# Varying an antibody against a Babesia HEAT-like repeat protein

A phenylalanine on a helix, its ring flanked by leucines and an asparagine, is the landmark of this binding site. The target is a Babesia protein annotated as a bifunctional PBS lyase HEAT-like repeat protein with an armadillo-type fold, and the sequence here may be a single domain of it. The binder is an antibody Fv, made of heavy-chain and light-chain variable domains. All structures and binding effects described here are predicted by computer, and none has been measured.

Target sequence: MDSIEKLVEGFDKLDGFSKPSADILEGILLRNDVKLSTQLRALYYCRDLDIGDCTRILKAALNIHFDTFLRHEIAYVLGQAGCVDAGDVLANLLFDINEDPMVRHEAAEALAALGDTKYIELVKLLSVNVMV

Starting antibody: VH: DVQLQESGPSLVKPSQTLSLTCSVTGDSIRGNKWSWIRKFPGNRLEYMGYVGYRRRTYYNPSLKSRISITRDTSKNQYYLDLNSVTTEDTATYYCANYYFDYWGQGTLVTVSA VL: DIVLTQSPATLSVTPGNSVSLSCRASQSLLPNLHWYQQKSHESPRLLIKYLILLQSGIPSRFRGRGRGTRFRLSINSVETEDFGMYFCQQRYSSSLTFGGGTKLEIK

Residues are numbered sequentially along each chain, without a standard antibody scheme. In the starting model, the light chain covers target Phe95 and the nearby helical residues Leu122, Leu125 and Leu126. The heavy chain mainly meets a second patch, around target Asn32, Asn63, Ile64 and Phe66. Each variant is compared with the parent sequence, meaning the best design so far. Substitutions come in pairs, so an outcome belongs to both together.

1. The first variant has isoleucine in place of heavy-chain Arg30 and leucine in place of light-chain Pro31, both in CDR1 loops. It scores above the starting antibody and becomes the parent sequence. The arginine lies against target Leu30 and hydrogen-bonds to its backbone, whereas the isoleucine finds no steady contact in this model. Light-chain Leu31 keeps the proline's contacts with target Phe95 and Leu126 and also reaches Leu125 and Asn129. Fuller coverage of this largely nonpolar surface plausibly outweighs the lost bond.

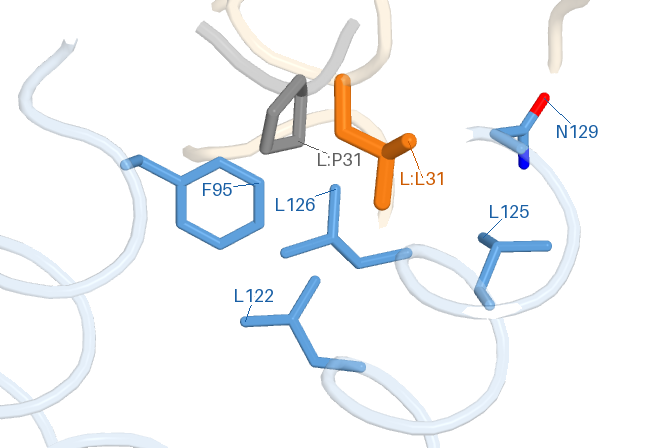
Leucine in place of light-chain Pro31, with the old side chain in gray, the new one in orange, and target Phe95, Leu122, Leu125, Leu126 and Asn129 in blue. Here and below, any dashes link polar atoms that lie close in one sampled model; the text counts only contacts that most of the models share.

2. With aspartate in place of both heavy-chain Asn32 (CDR-H1) and light-chain Tyr92 (CDR-L3), the design scores above the parent sequence, and both substitutions are carried forward. Before and after, the heavy-chain residue only grazes target Asn63 and the light-chain residue only grazes target Ile97. Nearby, light-chain Leu30 gains a contact with target Val130. The direct contacts of the two aspartates do not explain the improvement.

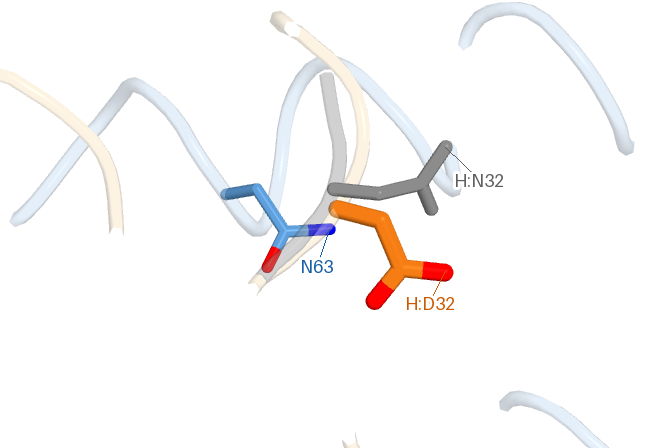
Aspartate in place of heavy-chain Asn32, beside target Asn63.

3. Serine in place of heavy-chain Gly31 and threonine in place of light-chain Ser93 leave the design about level with the parent sequence, which is retained. The serine preserves the glycine's backbone hydrogen bond to target Asn63 and adds a contact with Ala60. In CDR-L3, threonine is as marginal to target Ile97 as serine is. Small changes at the rim seem to be tolerated without adding much.

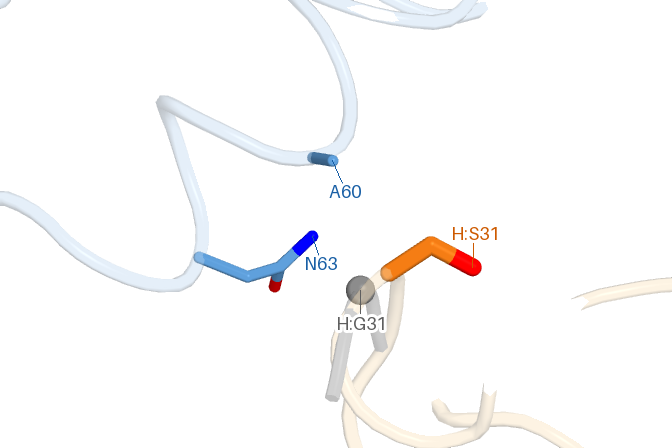
Serine in place of heavy-chain Gly31, with target Ala60 and Asn63.

4. This variant carries alanine in place of heavy-chain Tyr99 and isoleucine in place of light-chain Tyr50. It scores far below the parent sequence and is dropped. Tyr99, in CDR-H3, rests against target Asn92, and alanine is too short to do so. Tyr50, in CDR-L2, contacts target Ala91, Asn92, Phe95 and Leu122 and hydrogen-bonds to Asn92. Isoleucine keeps the nonpolar contacts but loses Asn92 altogether. That asparagine is thus deprived of both tyrosines, a likely reason for the fall.

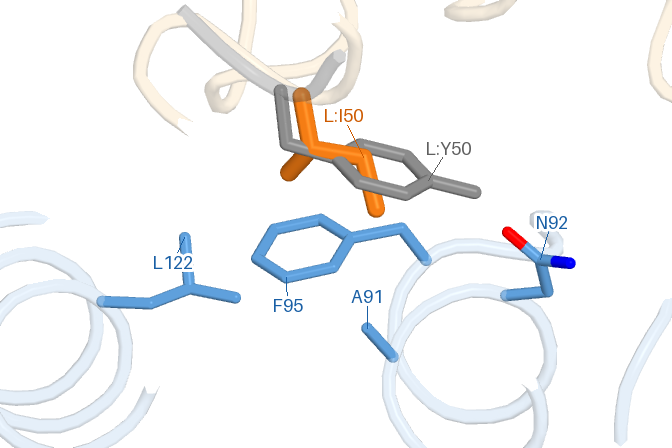
Isoleucine in place of light-chain Tyr50, with target Ala91, Asn92, Phe95 and Leu122.

5. Phenylalanine in place of heavy-chain Tyr53, together with asparagine in place of light-chain Tyr50, scores below the parent sequence and is not kept. In CDR-H2, the phenylalanine still sits against target Asn32 and Ile64. Lacking a hydroxyl, it loses the hydrogen bond to Asn32, and the contact with Phe66 goes too. Light-chain Asn50 retains only target Phe95. Although asparagine can form hydrogen bonds, it is probably too short to bridge the residues that tyrosine reaches.

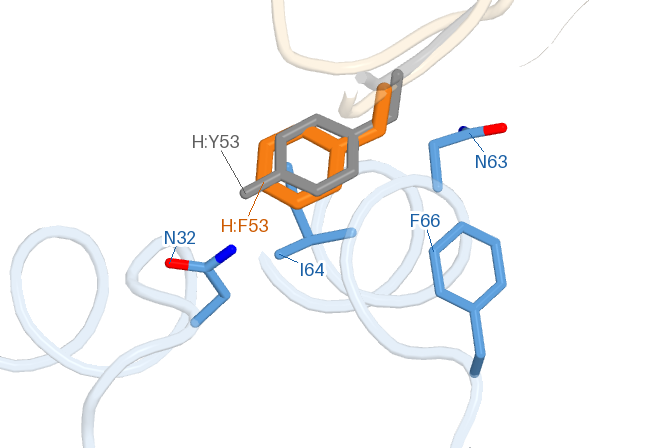
Phenylalanine in place of heavy-chain Tyr53, with target Asn32, Asn63, Ile64 and Phe66.

6. Both substitutions here are in the light chain: asparagine in place of framework Lys49 and tyrosine in place of Ser94 in CDR-L3. The result scores below the parent sequence, which stands. Lys49 hydrogen-bonds to target Asn92, while the shorter asparagine makes no lasting contact, and neighboring light-chain Tyr50 also stops packing against Asn92. Ser94 only brushes target Ile97, whereas Tyr94 lies against Asn98 and hydrogen-bonds to it. The new grip on this loop apparently fails to repay the losses at Asn92.

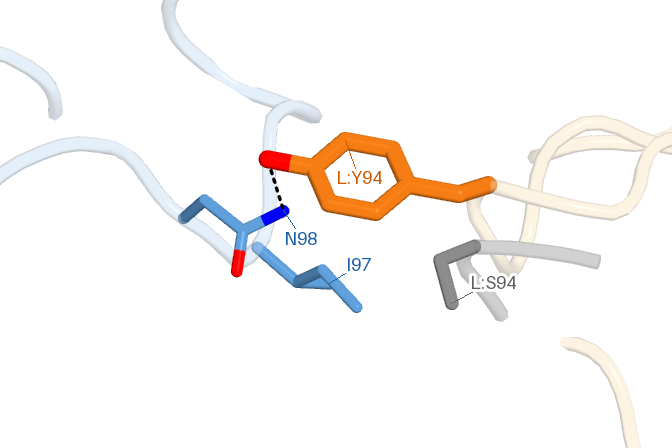
Tyrosine in place of light-chain Ser94, near target Ile97 and Asn98.

7. Isoleucine in place of light-chain Tyr50 returns, now with glutamate in place of light-chain Leu53. The pair scores far below the parent sequence and is discarded. No reliable bound arrangement is predicted, so the new contacts are unknown. In the parent sequence, Leu53 lies on target Lys118, Tyr119 and Leu122, next to the surface that Tyr50 covers. Putting a charge on that partly nonpolar patch while removing the tyrosine may undo the hold of CDR-L2.

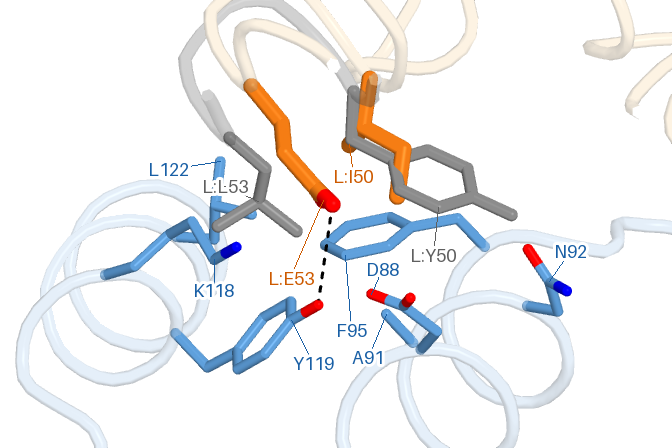
Isoleucine in place of light-chain Tyr50 and glutamate in place of light-chain Leu53, with target residues including Asn92, Phe95, Lys118, Tyr119 and Leu122.

8. Arginine in place of heavy-chain Tyr53 and tyrosine in place of light-chain Asn32 give a variant that scores far below the parent sequence and is set aside. Again the model cannot place the antibody with confidence. The variant removes the heavy-chain ring that meets target Asn32, Ile64 and Phe66, as well as the CDR-L1 asparagine that hydrogen-bonds to the backbone of target Phe95. A bulky tyrosine may not fit so close to that backbone, though either substitution could be responsible.

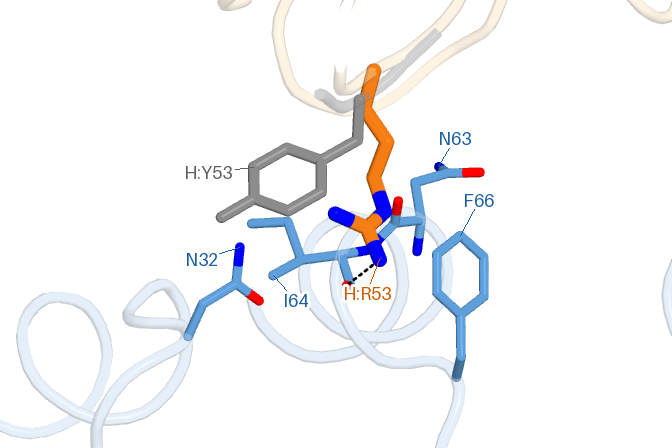
Arginine in place of heavy-chain Tyr53, with target Asn32, Asn63, Ile64 and Phe66.

9. The next pair is lysine in place of heavy-chain Arg56 and tyrosine in place of light-chain Ile52. It scores below the parent sequence and goes no further. The arginine, in CDR-H2, leans on target Phe66, which lysine hardly reaches. Ile52, in CDR-L2, contacts target Glu121, Leu122 and Leu125, but tyrosine keeps only Leu125. Light-chain Tyr50 also loses its packing against target Asn92. A compact branched side chain seems to suit this helix face better than a long ring.

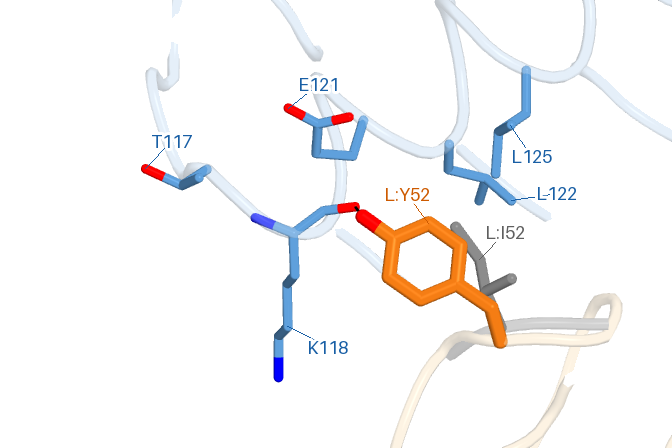
Tyrosine in place of light-chain Ile52, with target Thr117, Lys118, Glu121, Leu122 and Leu125.

10. With phenylalanine in place of Ile30 and tryptophan in place of Tyr53, both in the heavy chain, the variant scores below the parent sequence and is not adopted. In the current parent, Ile30 touches target Ile64, and phenylalanine merely does the same. Tryptophan keeps target Ile64 and Phe66 but gives up both the packing and the hydrogen bond at Asn32. The larger rings gain no new partners, so their bulk may be a burden here.

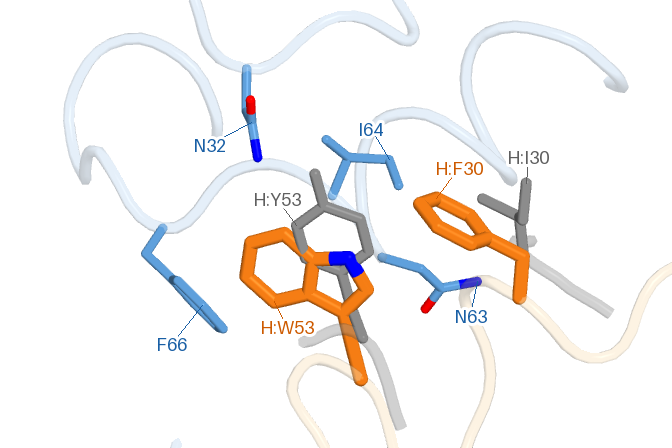
Tryptophan in place of heavy-chain Tyr53 and phenylalanine in place of heavy-chain Ile30, with target Asn32, Asn63, Ile64 and Phe66.

11. Asparagine in place of light-chain Tyr50, paired with methionine in place of light-chain Leu53, scores below the parent sequence, which remains unchanged. Methionine reproduces the leucine's contacts with target Lys118, Tyr119 and Leu122. Asn50 again holds only target Phe95, losing Ala91, Asn92 and Leu122, although light-chain Asn32 now also packs against Phe95. The contacts point to the missing tyrosine as the likelier cause.

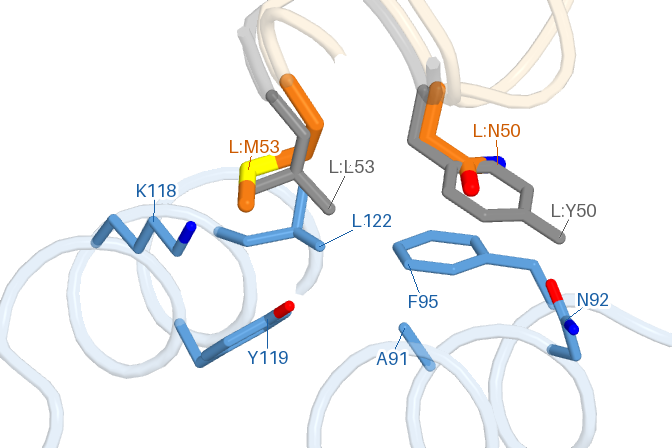
Methionine in place of light-chain Leu53 and asparagine in place of light-chain Tyr50, with target Ala91, Asn92, Phe95, Lys118, Tyr119 and Leu122.

12. This heavy-chain variant has serine in place of Gly31 and aspartate in place of Arg56. It scores above the parent sequence and replaces it. Serine keeps the backbone hydrogen bond to target Asn63, and aspartate keeps the contact with Phe66. Heavy-chain Arg54 now packs against Phe66 and hydrogen-bonds to the backbone of target Ile64. Meanwhile, heavy-chain Tyr53 no longer packs on target Asn32, nor light-chain Leu53 on target Leu122. Reversing a nearby positive charge may help Arg54 settle. The level result with serine in variant 3 also hints at the aspartate, but neither substitution is tested alone.

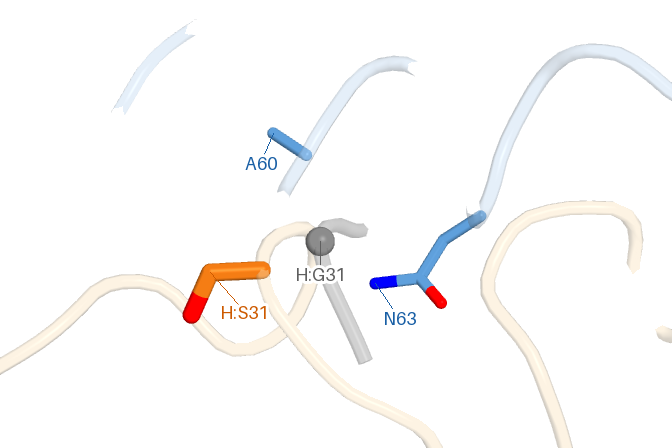
Serine in place of heavy-chain Gly31, near target Ala60 and Asn63.

13. Aspartate in place of heavy-chain Arg54 and arginine in place of light-chain Ser94 score about the same as the parent sequence, so neither is kept. The aspartate loses the arginine's hold on target Ile64 and Phe66, including the backbone hydrogen bond. However, heavy-chain Tyr53 recovers its packing and hydrogen bond at target Asn32, and light-chain Arg94 rests on target Asn98, which serine only skims. The gains and losses appear to cancel.

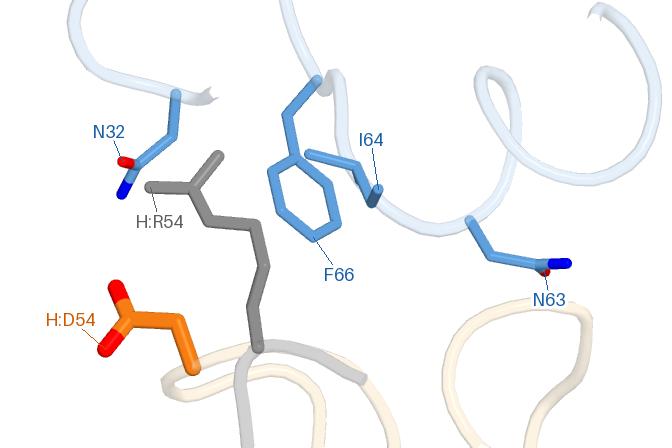
Aspartate in place of heavy-chain Arg54, with target Asn32, Asn63, Ile64 and Phe66.

14. Glycine in place of light-chain Leu30, with threonine in place of light-chain Ser93, scores roughly level with the parent sequence, which stays. Glycine has no side chain and gives up the leucine's contacts with target Leu126, Asn129 and Val130. Threonine, like serine, scarcely meets target Ile97. The contacts do not explain why the loss costs so little, though packing at this end of the helix may simply be dispensable.

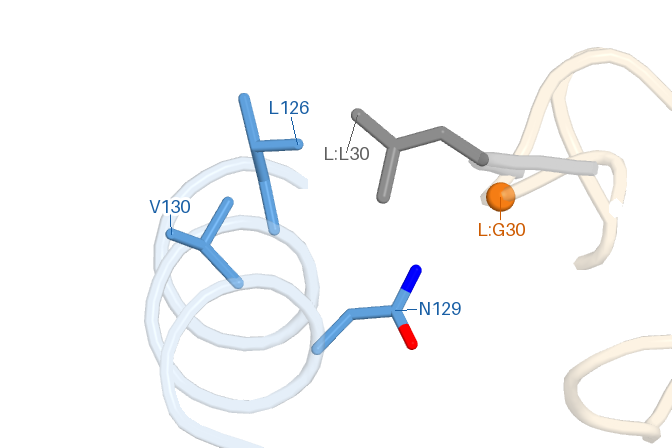
Glycine in place of light-chain Leu30, with target Leu126, Asn129 and Val130.

15. With asparagine in place of heavy-chain Tyr53 and glutamate in place of light-chain Asp92, the variant scores on a par with the parent sequence and is not carried forward. The asparagine trades packing on target Ile64 for a hydrogen bond to the backbone of Asn63. The glutamate remains peripheral to target Ile97, and light-chain Leu53 regains target Leu122. At target Asp88, a salt bridge from light-chain Lys49 disappears, as does an unfavorable approach by the like-charged heavy-chain Asp101. These changes plausibly offset one another.

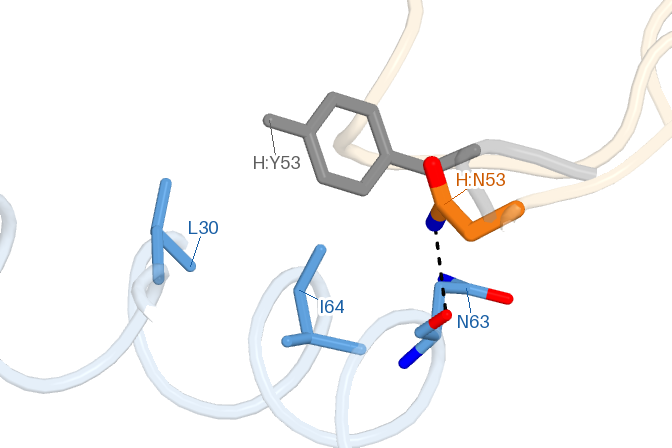
Asparagine in place of heavy-chain Tyr53, with target Leu30, Asn63 and Ile64.

16. Phenylalanine in place of heavy-chain Tyr53 and alanine in place of light-chain Tyr50 score far below the parent sequence, which is retained. The phenylalanine packs against target Ile64 just as the tyrosine does. Alanine keeps only target Phe95, losing Ala91, Leu122 and the hydrogen bond to Asn92. Light-chain Asn32 gains a contact with Phe95, evidently too little to compensate. With the heavy-chain contact preserved, the loss of Tyr50 is the more probable explanation.

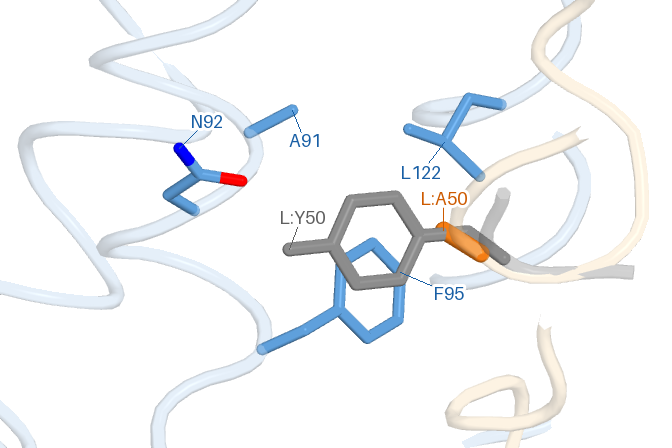
Alanine in place of light-chain Tyr50, with target Ala91, Asn92, Phe95 and Leu122.

The best design overall is variant 12, which accumulates the substitutions of variants 1, 2 and 12. It carries heavy-chain Ile30, Ser31, Asp32 and Asp56 and light-chain Leu31 and Asp92. It scores far above the starting antibody, and its interface is predicted with moderate confidence.

Final antibody: VH: DVQLQESGPSLVKPSQTLSLTCSVTGDSIISDKWSWIRKFPGNRLEYMGYVGYRRDTYYNPSLKSRISITRDTSKNQYYLDLNSVTTEDTATYYCANYYFDYWGQGTLVTVSA VL: DIVLTQSPATLSVTPGNSVSLSCRASQSLLLNLHWYQQKSHESPRLLIKYLILLQSGIPSRFRGRGRGTRFRLSINSVETEDFGMYFCQQRDSSSLTFGGGTKLEIK

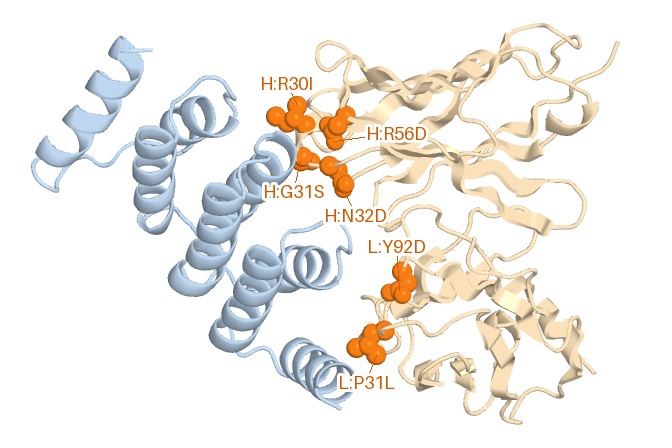
The whole final complex, with the target in pale blue, the antibody in pale orange and the side chains that differ from the start as orange spheres.

The predictions favor a binder centered on target Asn92, Phe95 and the neighboring leucines. Tyrosine at light-chain position 50 suits this spot by combining a ring for packing with a hydroxyl for hydrogen bonding. Every variant that replaces it scores lower, although each includes a second substitution. Light-chain Lys49 and heavy-chain Tyr99 support the hold on target Asn92, and light-chain Asn32 bonds to the backbone of target Phe95. Aliphatic side chains at light-chain positions 31, 52 and 53 cover the adjoining helical surface.

On the heavy-chain side, the models favor backbone hydrogen bonds from positions 30 and 31 to target Asn63, with Tyr53, Arg54 and Asp56 around target Ile64 and Phe66. This patch appears to accept alternative polar contacts, and light-chain positions 30 and 93 also seem forgiving. The predictions argue against stripping target Asn92 of its partners. More tentatively, they disfavor a negative charge at light-chain position 53, bulky rings at light-chain positions 32 and 52, and enlarging heavy-chain positions 30 and 53 together.